Engineer: The target is aldoketomutase from Pseudomonadota, possibly a single domain of it: MTVWLRQYCFNVKDIEASIKFYEAIGLECTSRTQITDEIKEAVLENPTRGAWLQLAENSTIEGPINMGTAFWKLYIYTDDCQGAYDRAMAAGAKSHTAPYKMERWPTTVAFVECPDGYLIEFLQRDEAPTENTAGGTPRDQNINC

The starting minibinder is: ERRYSYGDFEVIIRIKDGRLYAYVRDKDGEEETLLLNIPYDESDTIDDYAELIFDVLDNYLNR

Predicted starting complex, target first:
């Protein structure tokens, strides 16, 4: 028996507004489905890589989406954190943190809220980790260090 | 065992008893923090897991 995670579904208030938002930051809407009279769904993805983001508009939910305490943040990796942030802002995001570079490791991050208030972190790895070459020889690969 | 530099940090990868262990350490300290402990297939290489390890590292550091 094999199980795996495939996608995660978030409630949204206005699915077409959310689709436009996520398309603005670079995802592609690949599916729209009317599930029931009350529920519409959509899938956003990068067709070449990454997880699927599913959105659901459920008309039985009253008022704005309740963020509660269960959801922390959605990570979105990017090779252009400033560009993703700028596109999110142009699409109506609320800024929490403009792009900034971490002091102690080579990463640039930004934080915004999507239209429904889900926190999004854009994360750009400025440099990949590099294998330590100081004193390194191939023979020093034993697992008992 | 393999070691990687990432800014002020070192990532250490050890294979033991059919498992891959990945740790992070501040270069100025001795404490290693466990990031990942997963099964390691004999046919795999550490490079097969590098993307996963570095993504977990990013999540840890940006917490």
């Amino acid at each position: 028996m094999t199980v795996w995670l495939r996608q995660y579904c978030f409630n949204v208030k206005d699915i077409e507004a959310s689709i436009k938002f996520y398309e603005a930051i670079g995802l592609e809407c690949t599916s729209r489905t009317q599930i029931t009279d009350e529920i519409k769904e959509a899938v956003l993805e990068n067709p070449t890589r990454g997880a699927w983001l599913q959105l659901a508009e459920n008309s039985t939910i009253e008022g704005p989406i309740n963020m509660g305490t269960a959801f922390w943040k959605l990570y979105i990796y990017t090779d252009d954190c400033q560009g993703a942030y700028d596109r999110a802002m142009a699409a109506g995001a609320k800024s929490h943190t403009a792009p900034y570079k971490m002091e102690r490791w080579p990463t640039t991050v930004a934080f915004v809220e999507c239209p429904d208030g889900y926190l999004i972190e854009f994360l750009q790895r400025d440099e990949a980790p590099t294998e330590n070459t100081a004193g390194g020889t191939p023979r020093d690969q034993n697992i008992n260090c | 065992e393999r070691r990687y530099s990432y800014g002020d940090f070192e990532v250490i990868i050890r294979i033991k008893d059919g498992r891959l262990y990945a740790y992070v350490r501040d270069k100025d300290g001795e404490e290693e923090t466990l990031l990942l402990n997963i099964p390691y297939d004999e046919s795999d290489t550490i490079d097969d897991y590098a993307e996963l390890i570095f993504d977990v590292l990013d999540n840890y550091l940006n917490r």

Analyst: Every structure and every change in binding here is predicted, not measured.

Engineer: The first candidate has E1K and F9P. Binder E1 grazes target D140 and Q141, and F9, in strand 2, packs against target R104 and W105. Does binding improve, suffer or hold?

Analyst: It likely suffers, so the starting design remains the current lead. No reliable pose emerges. Proline removes an aromatic ring and a backbone NH, which may upset both packing and strand.

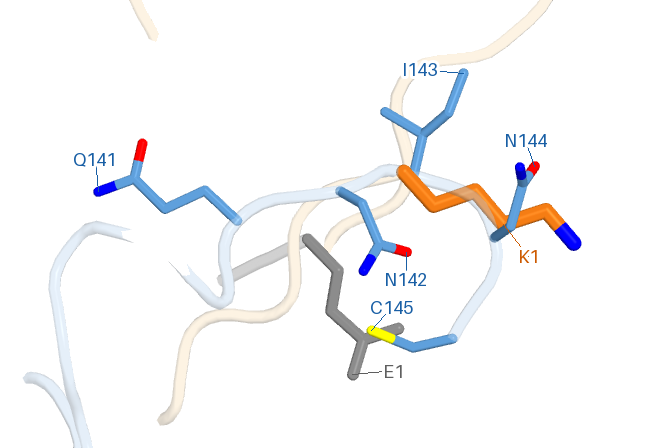
E1K overlaid on the earlier pose near target Q141 to C145, with the old side chain gray, the new one orange and target residues blue. Throughout, dashed lines are the polar contacts of just the one model drawn; a bond that most other predictions lack is treated as absent in the text.

Engineer: Take E1S with F54W. F54, in the binder's helix, rests on target P129 and hydrogen-bonds through its backbone to R125. Positive, negative or null for affinity?

Analyst: Positive, most likely, and this becomes the current lead. W54 keeps both contacts, S1 has no steady partner, and binder Y6 loses its hydrogen bond to target T107. The larger ring may cover the proline better, though either mutation could be responsible.

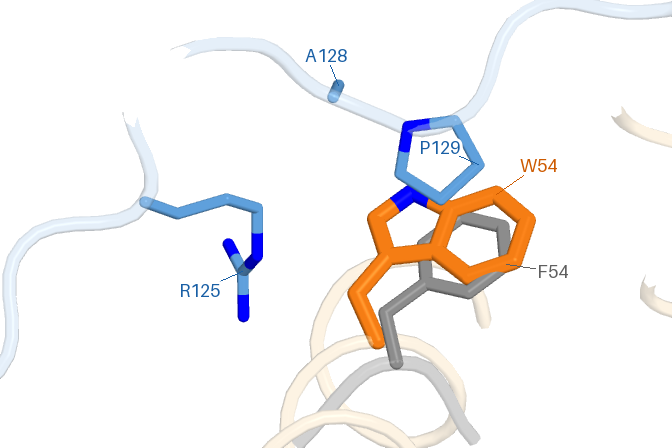
F54W beside target R125, A128 and P129.

Engineer: I15V and N37E alter strand positions with no steady hold on the target. What is the consequence for binding?

Analyst: Predicted binding is essentially unaltered, and neither is kept. Binder N62 gains packing on target W105, but the new residues stay out of contact, which probably explains the tie.

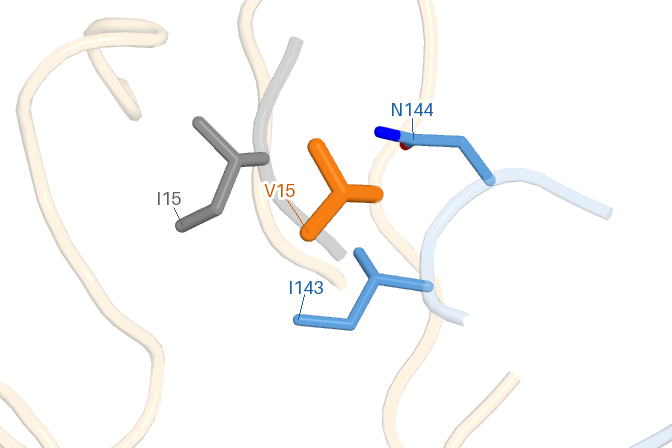
I15V near target I143 and N144.

Engineer: Now D8N, W54E and N62Y. Binder D8, in a loop, holds target R104 by a salt bridge, packing and a backbone hydrogen bond. W54 covers target P129, and N62, late in the helix, meets target K73, E121 and L123. Could these weaken the interaction?

Analyst: Yes, probably severely, and they are dropped. The model finds no convincing pose. Losing the charge facing R104 and the ring over P129 could both hurt, as could crowding from tyrosine.

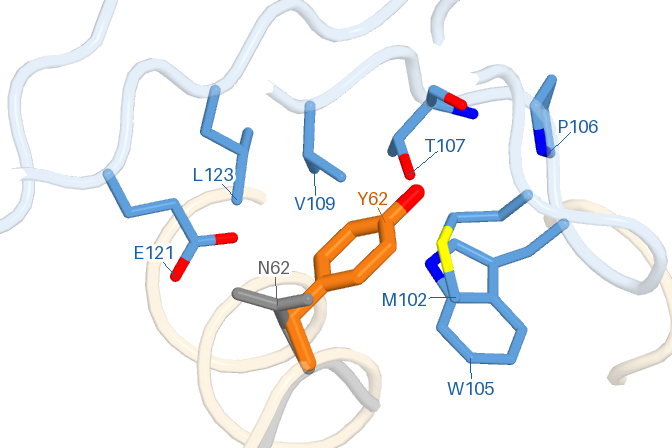
N62Y overlaid on the earlier pose near target W105, E121 and L123.

Engineer: N37S changes a noncontacting residue, W54F restores the smaller ring at target P129, and N62A replaces hydrogen bonds to target K73 and E121. Would the complex be more or less stable?

Analyst: Less stable, by prediction, so the current lead stands. F54 keeps the same contacts and binder Y6 regains target T107, but A62 only brushes target W105. The loss of polar contacts at 62 or the smaller ring may be the cost.

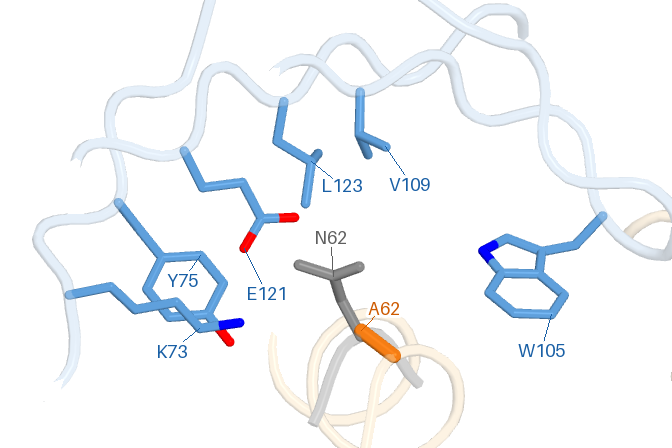
N62A among target K73, W105, E121 and L123.

Engineer: Consider D8A, D58G and L61Q. D8 pairs with target R104. On the helix, D58 pairs with target R125 and touches L123, while L61 lies against target W105. How does binding fare?

Analyst: It is likely much impaired, with no dependable pose, and none is retained. Plausibly, removing both acids and making a hydrophobic contact polar strips away too much. Glycine may also loosen the helix.

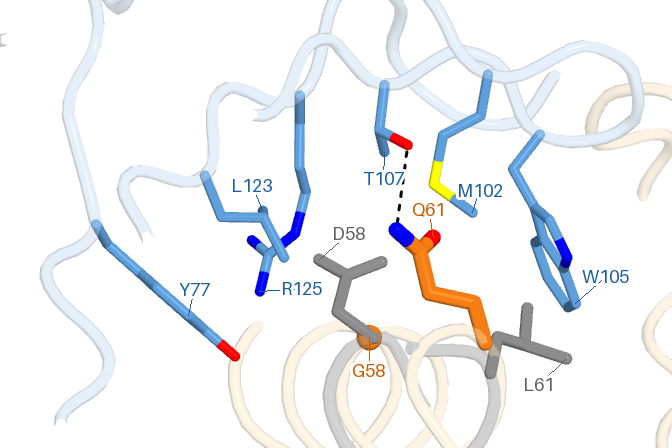
L61Q and D58G near target W105, L123 and R125.

Engineer: Next are S43D, Y49H and D58W. Only D58 has steady contacts, with target L123 and R125. How do you rate the effect on affinity?

Analyst: Most likely positive, and all three enter the current lead. W58 spreads across target Y77, T107, L123, Q124 and R125, and hydrogen-bonds to T107. Binder Y6 also gains a bond to the backbone of target E127. Broad aromatic packing seems to outweigh the lost salt bridge, though D58W is not tested alone.

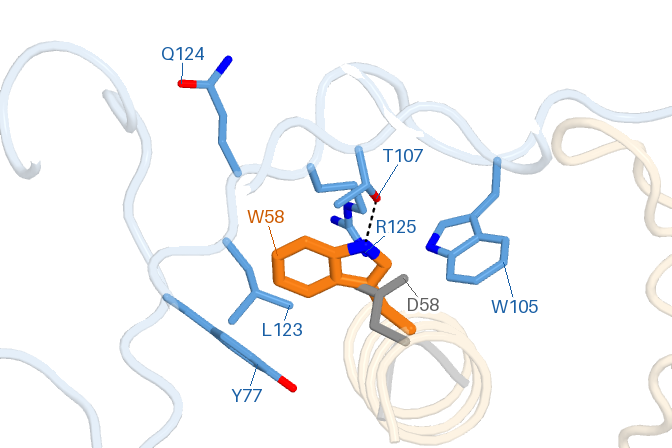
D58W among target Y77, T107, L123, Q124 and R125.

Engineer: What do Y6F and R14K do to binding? Y6, in strand 1, packs against target W105, P106, R125, A128 and P129 and bonds to the E127 backbone. R14, in strand 2, forms a salt bridge with target D140.

Analyst: Predicted binding is greatly reduced, without a trustworthy pose, so both are discarded. Lysine keeps the charge, whereas phenylalanine has no hydroxyl to hydrogen-bond with. That makes Y6F the likelier cause, though unproven.

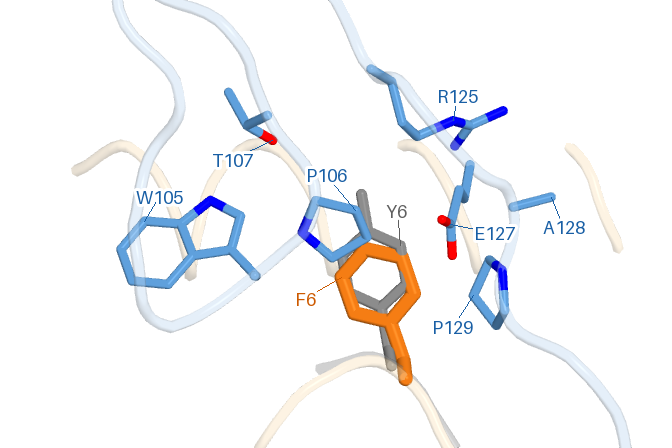
Y6F overlaid on the earlier pose near target W105, P106, E127 and P129.

Engineer: Could R2E, G7P and F9W weaken the interaction? Binder R2 pairs with target E131, G7 skims target R104 to P106 from a loop, and F9 lies on target R104 and W105.

Analyst: Yes, likely by a lot, and the current lead stays. No pose is credible. Glutamate may repel E131, proline may distort the turn, and tryptophan may be too bulky.

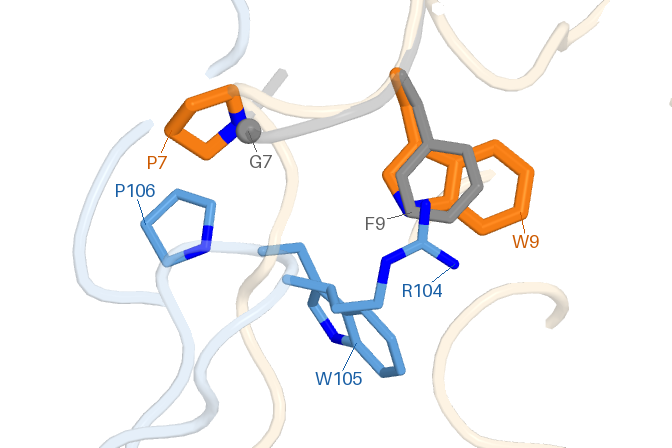
F9W and G7P overlaid on the earlier pose beside target R104, W105 and P106.

Engineer: With S5E and N62F, is the complex more or less stable? Binder S5 hydrogen-bonds to target T130 and N132. N62 now bonds to target Y75 and W105 and packs against W105 and L123.

Analyst: Far less stable in the prediction, so neither stays. E5 preserves its bonds, but F62 only packs, on target V109 and L123. Binder Y6 and N59 lose their bonds to target E127 and Y77, while binder E10 gains a salt bridge to target R139. The ring at 62 may disturb how the binder sits.

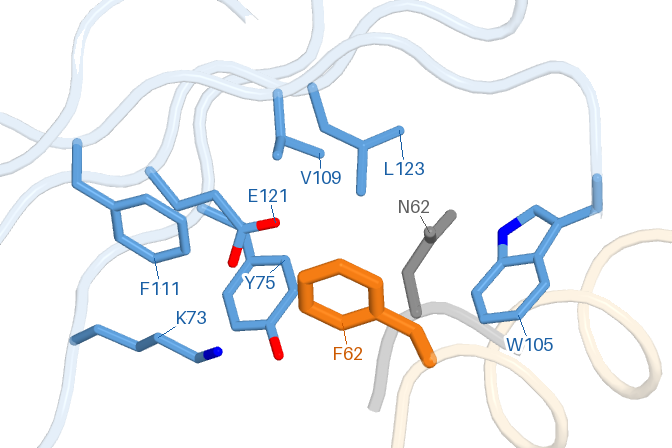
N62F among target Y75, W105, V109 and L123.

Engineer: Now pair N62F, at that same hydrogen-bonding position, with R63M. The terminal R63 hardly touches target Y75. Is binding improved, impaired or maintained?

Analyst: Likely heavily impaired, and the pair is set aside. F62 packs only on target W105, M63 has no steady contact, and binder Y6 trades target E127 for T107. A similar drop with a different companion mutation points toward N62F.

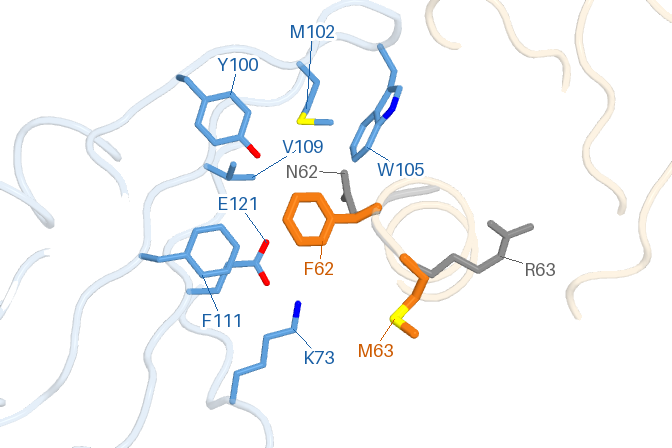
N62F and R63M near target K73, W105 and V109, with the old binder overlaid on the new pose.

Engineer: How do D8E and I15V rate for affinity? D8 grips target R104, and I15 just reaches target C145.

Analyst: Null, most likely, leaving the current lead unchanged. E8 keeps the salt bridge, packing and backbone bond, and V15 grazes target I143. Either acid seems to suit R104.

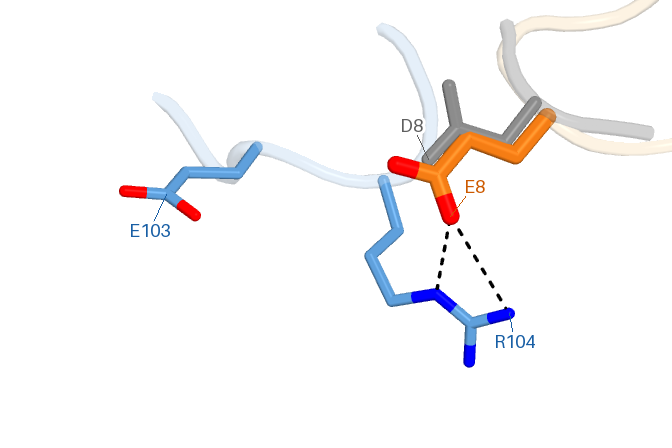
D8E beside target E103 and R104.

Engineer: K16E is in strand 2 and L52E in the helix, and neither original residue steadily contacts the target. What happens to binding?

Analyst: It is predicted to be enhanced, and both join the current lead. Neither glutamate engages the target, and a few packing contacts elsewhere disappear, so the contacts do not explain the gain.

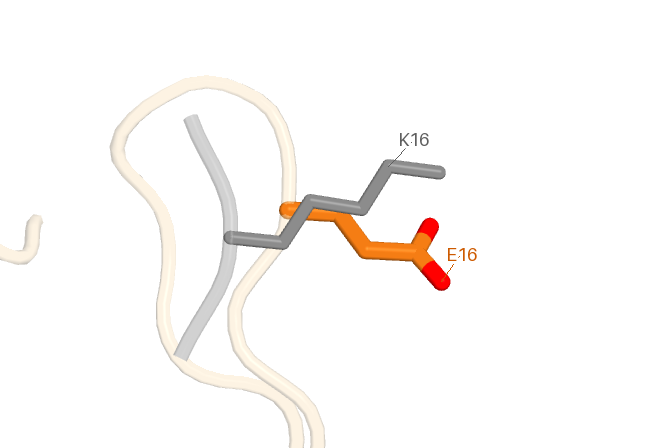
K16E, with no target residue close enough to show.

Engineer: Could Y4F, I15V, D44E and A50L weaken the interaction? Y4, in strand 1, packs on target T130 and E131. The others have no steady partners.

Analyst: Unlikely; they should strengthen it, and this becomes the current lead. F4 adds packing on target P129, while the others stay off the interface. A nonpolar ring may suit that proline, but the credit cannot be divided.

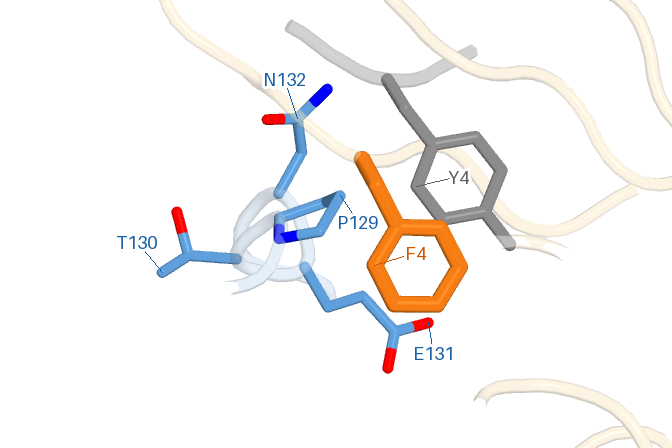
Y4F along target P129, T130, E131 and N132.

Engineer: Suppose F4Y, W58D and N62S go in. F4 lies along target P129 to E131, W58 covers the target patch around T107 and L123, and N62 now hydrogen-bonds to target Y77 and W105. More or less stable?

Analyst: Much less stable, as modelled, so none is kept. Y4 retains the packing. D58 pairs with target R125 and bonds to Y77 but covers less surface, and S62 barely reaches the target. Binder Y6, W54 and N59 lose hydrogen bonds too, suggesting the helix mutations unsettle the wider interface.

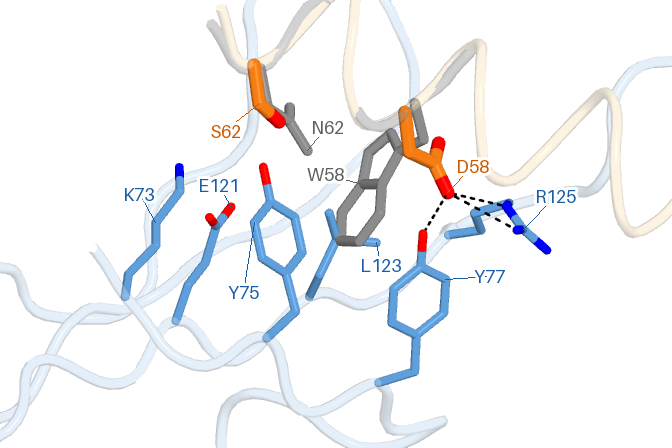
W58D and N62S near target Y77, L123 and R125, with the old binder overlaid on the new pose.

Engineer: Try S1E, W58D and N62H. Binder S1 now bonds through its backbone to target R139, and W58 and N62 hold those same sites. Does binding improve, suffer or hold?

Analyst: It likely suffers greatly, and the current lead remains. E1 loses contact, D58 again pairs with target R125, and H62 turns to target V109 and E121. Again, the salt bridge appears not to make up for what is lost.

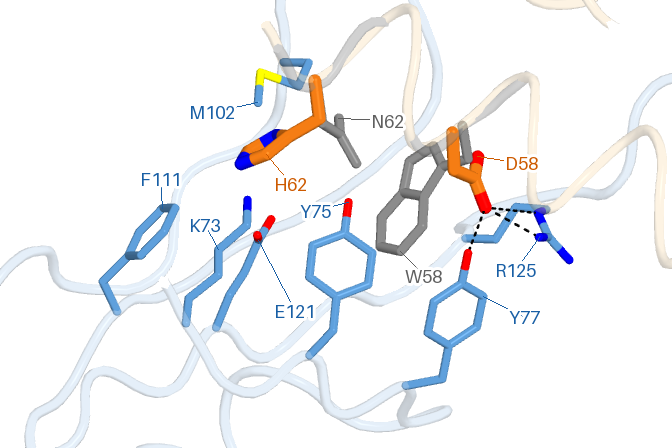
N62H and W58D near target Y77, E121 and R125, with the old binder overlaid on the new pose.

Engineer: Rate Y6Q and G7W for affinity. Y6 nestles among target W105, P106, A128 and P129, bonding to the P106 and E127 backbones. G7 skims the target's R104 loop.

Analyst: Strongly negative, most likely, with no reliable pose, so both are dropped. Glutamine cannot supply the ring's packing, and the turn may need glycine's small size and flexibility.

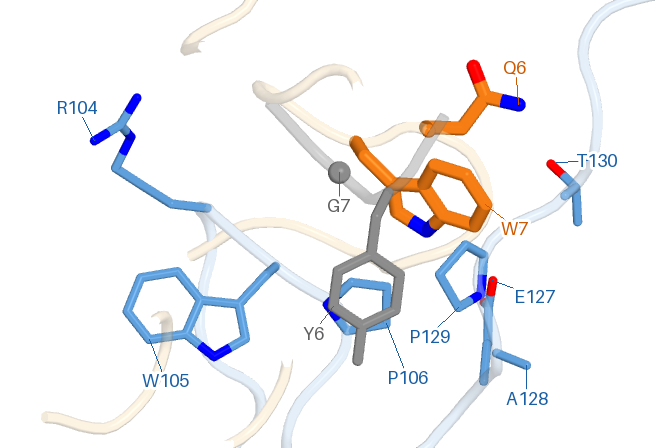
Y6Q and G7W overlaid on the earlier pose near target W105, P106, E127 and P129.

Engineer: What is the consequence of R3E, E10P, L61I and N62L? Binder R3 pairs backbones with target N132, which E10 grazes. L61 packs on target W105, and N62 bonds to target Y77 and W105.

Analyst: Sharply reduced binding is predicted, and none is carried forward. E3 adds contacts with N132 and I61 keeps W105, but P10 loses touch and L62 packs without hydrogen bonds. Those missing bonds, or proline in strand 2, may be responsible.

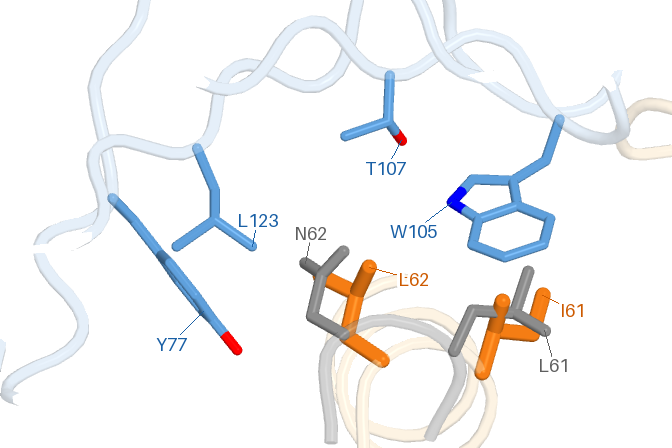
N62L and L61I near target Y77, W105, T107 and L123.

Engineer: Which design is best overall?

Analyst: The one carrying E1S, Y4F, I15V, K16E, S43D, D44E, Y49H, A50L, L52E, F54W and D58W. It has a confidently modelled interface and is predicted to bind far better than the start: SRRFSYGDFEVIIRVEDGRLYAYVRDKDGEEETLLLNIPYDEDETIDDHLEEIWDVLWNYLNR

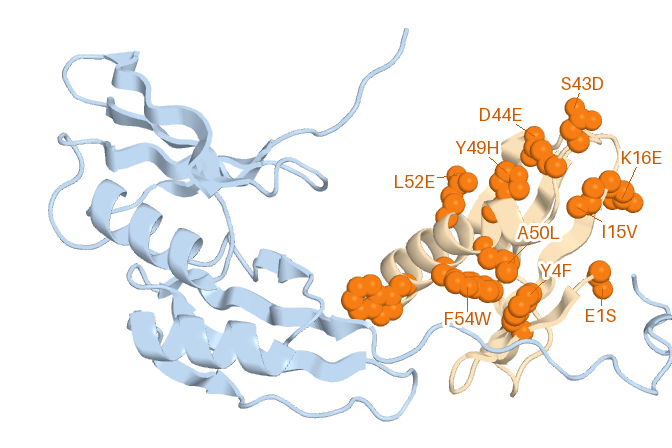
The final complex, with the target pale blue, the binder pale orange and side chains that differ from the start as orange spheres.

Engineer: What does this target want from a binder?

Analyst: The predictions favor a first strand that pairs backbones with target T130 and N132 through binder positions 3 and 5. Around it, they favor R2 facing target E131, an aromatic ring at 4, and tyrosine at 6 for packing and hydrogen bonding between the target's loops. Next come glycine at 7, either acid at 8 for target R104, which binder D26 also pairs with, and phenylalanine at 9 against R104 and W105.

On the helix, they favor W54 over target P129, D55 paired with target R125, W58 across the target's Y77, T107 and L123 patch, and hydrophobic L61 against target W105. Asparagines at 59 and 62 supply hydrogen bonds to target Y77.

Candidates that replace Y6, G7, F9 or N62, remove the acid at 8, or return W58 to aspartate all fare worse in prediction, as do those that add proline at 7, 9 or 10. These mutations always come with others, so the pattern is firmer than the case against any single one.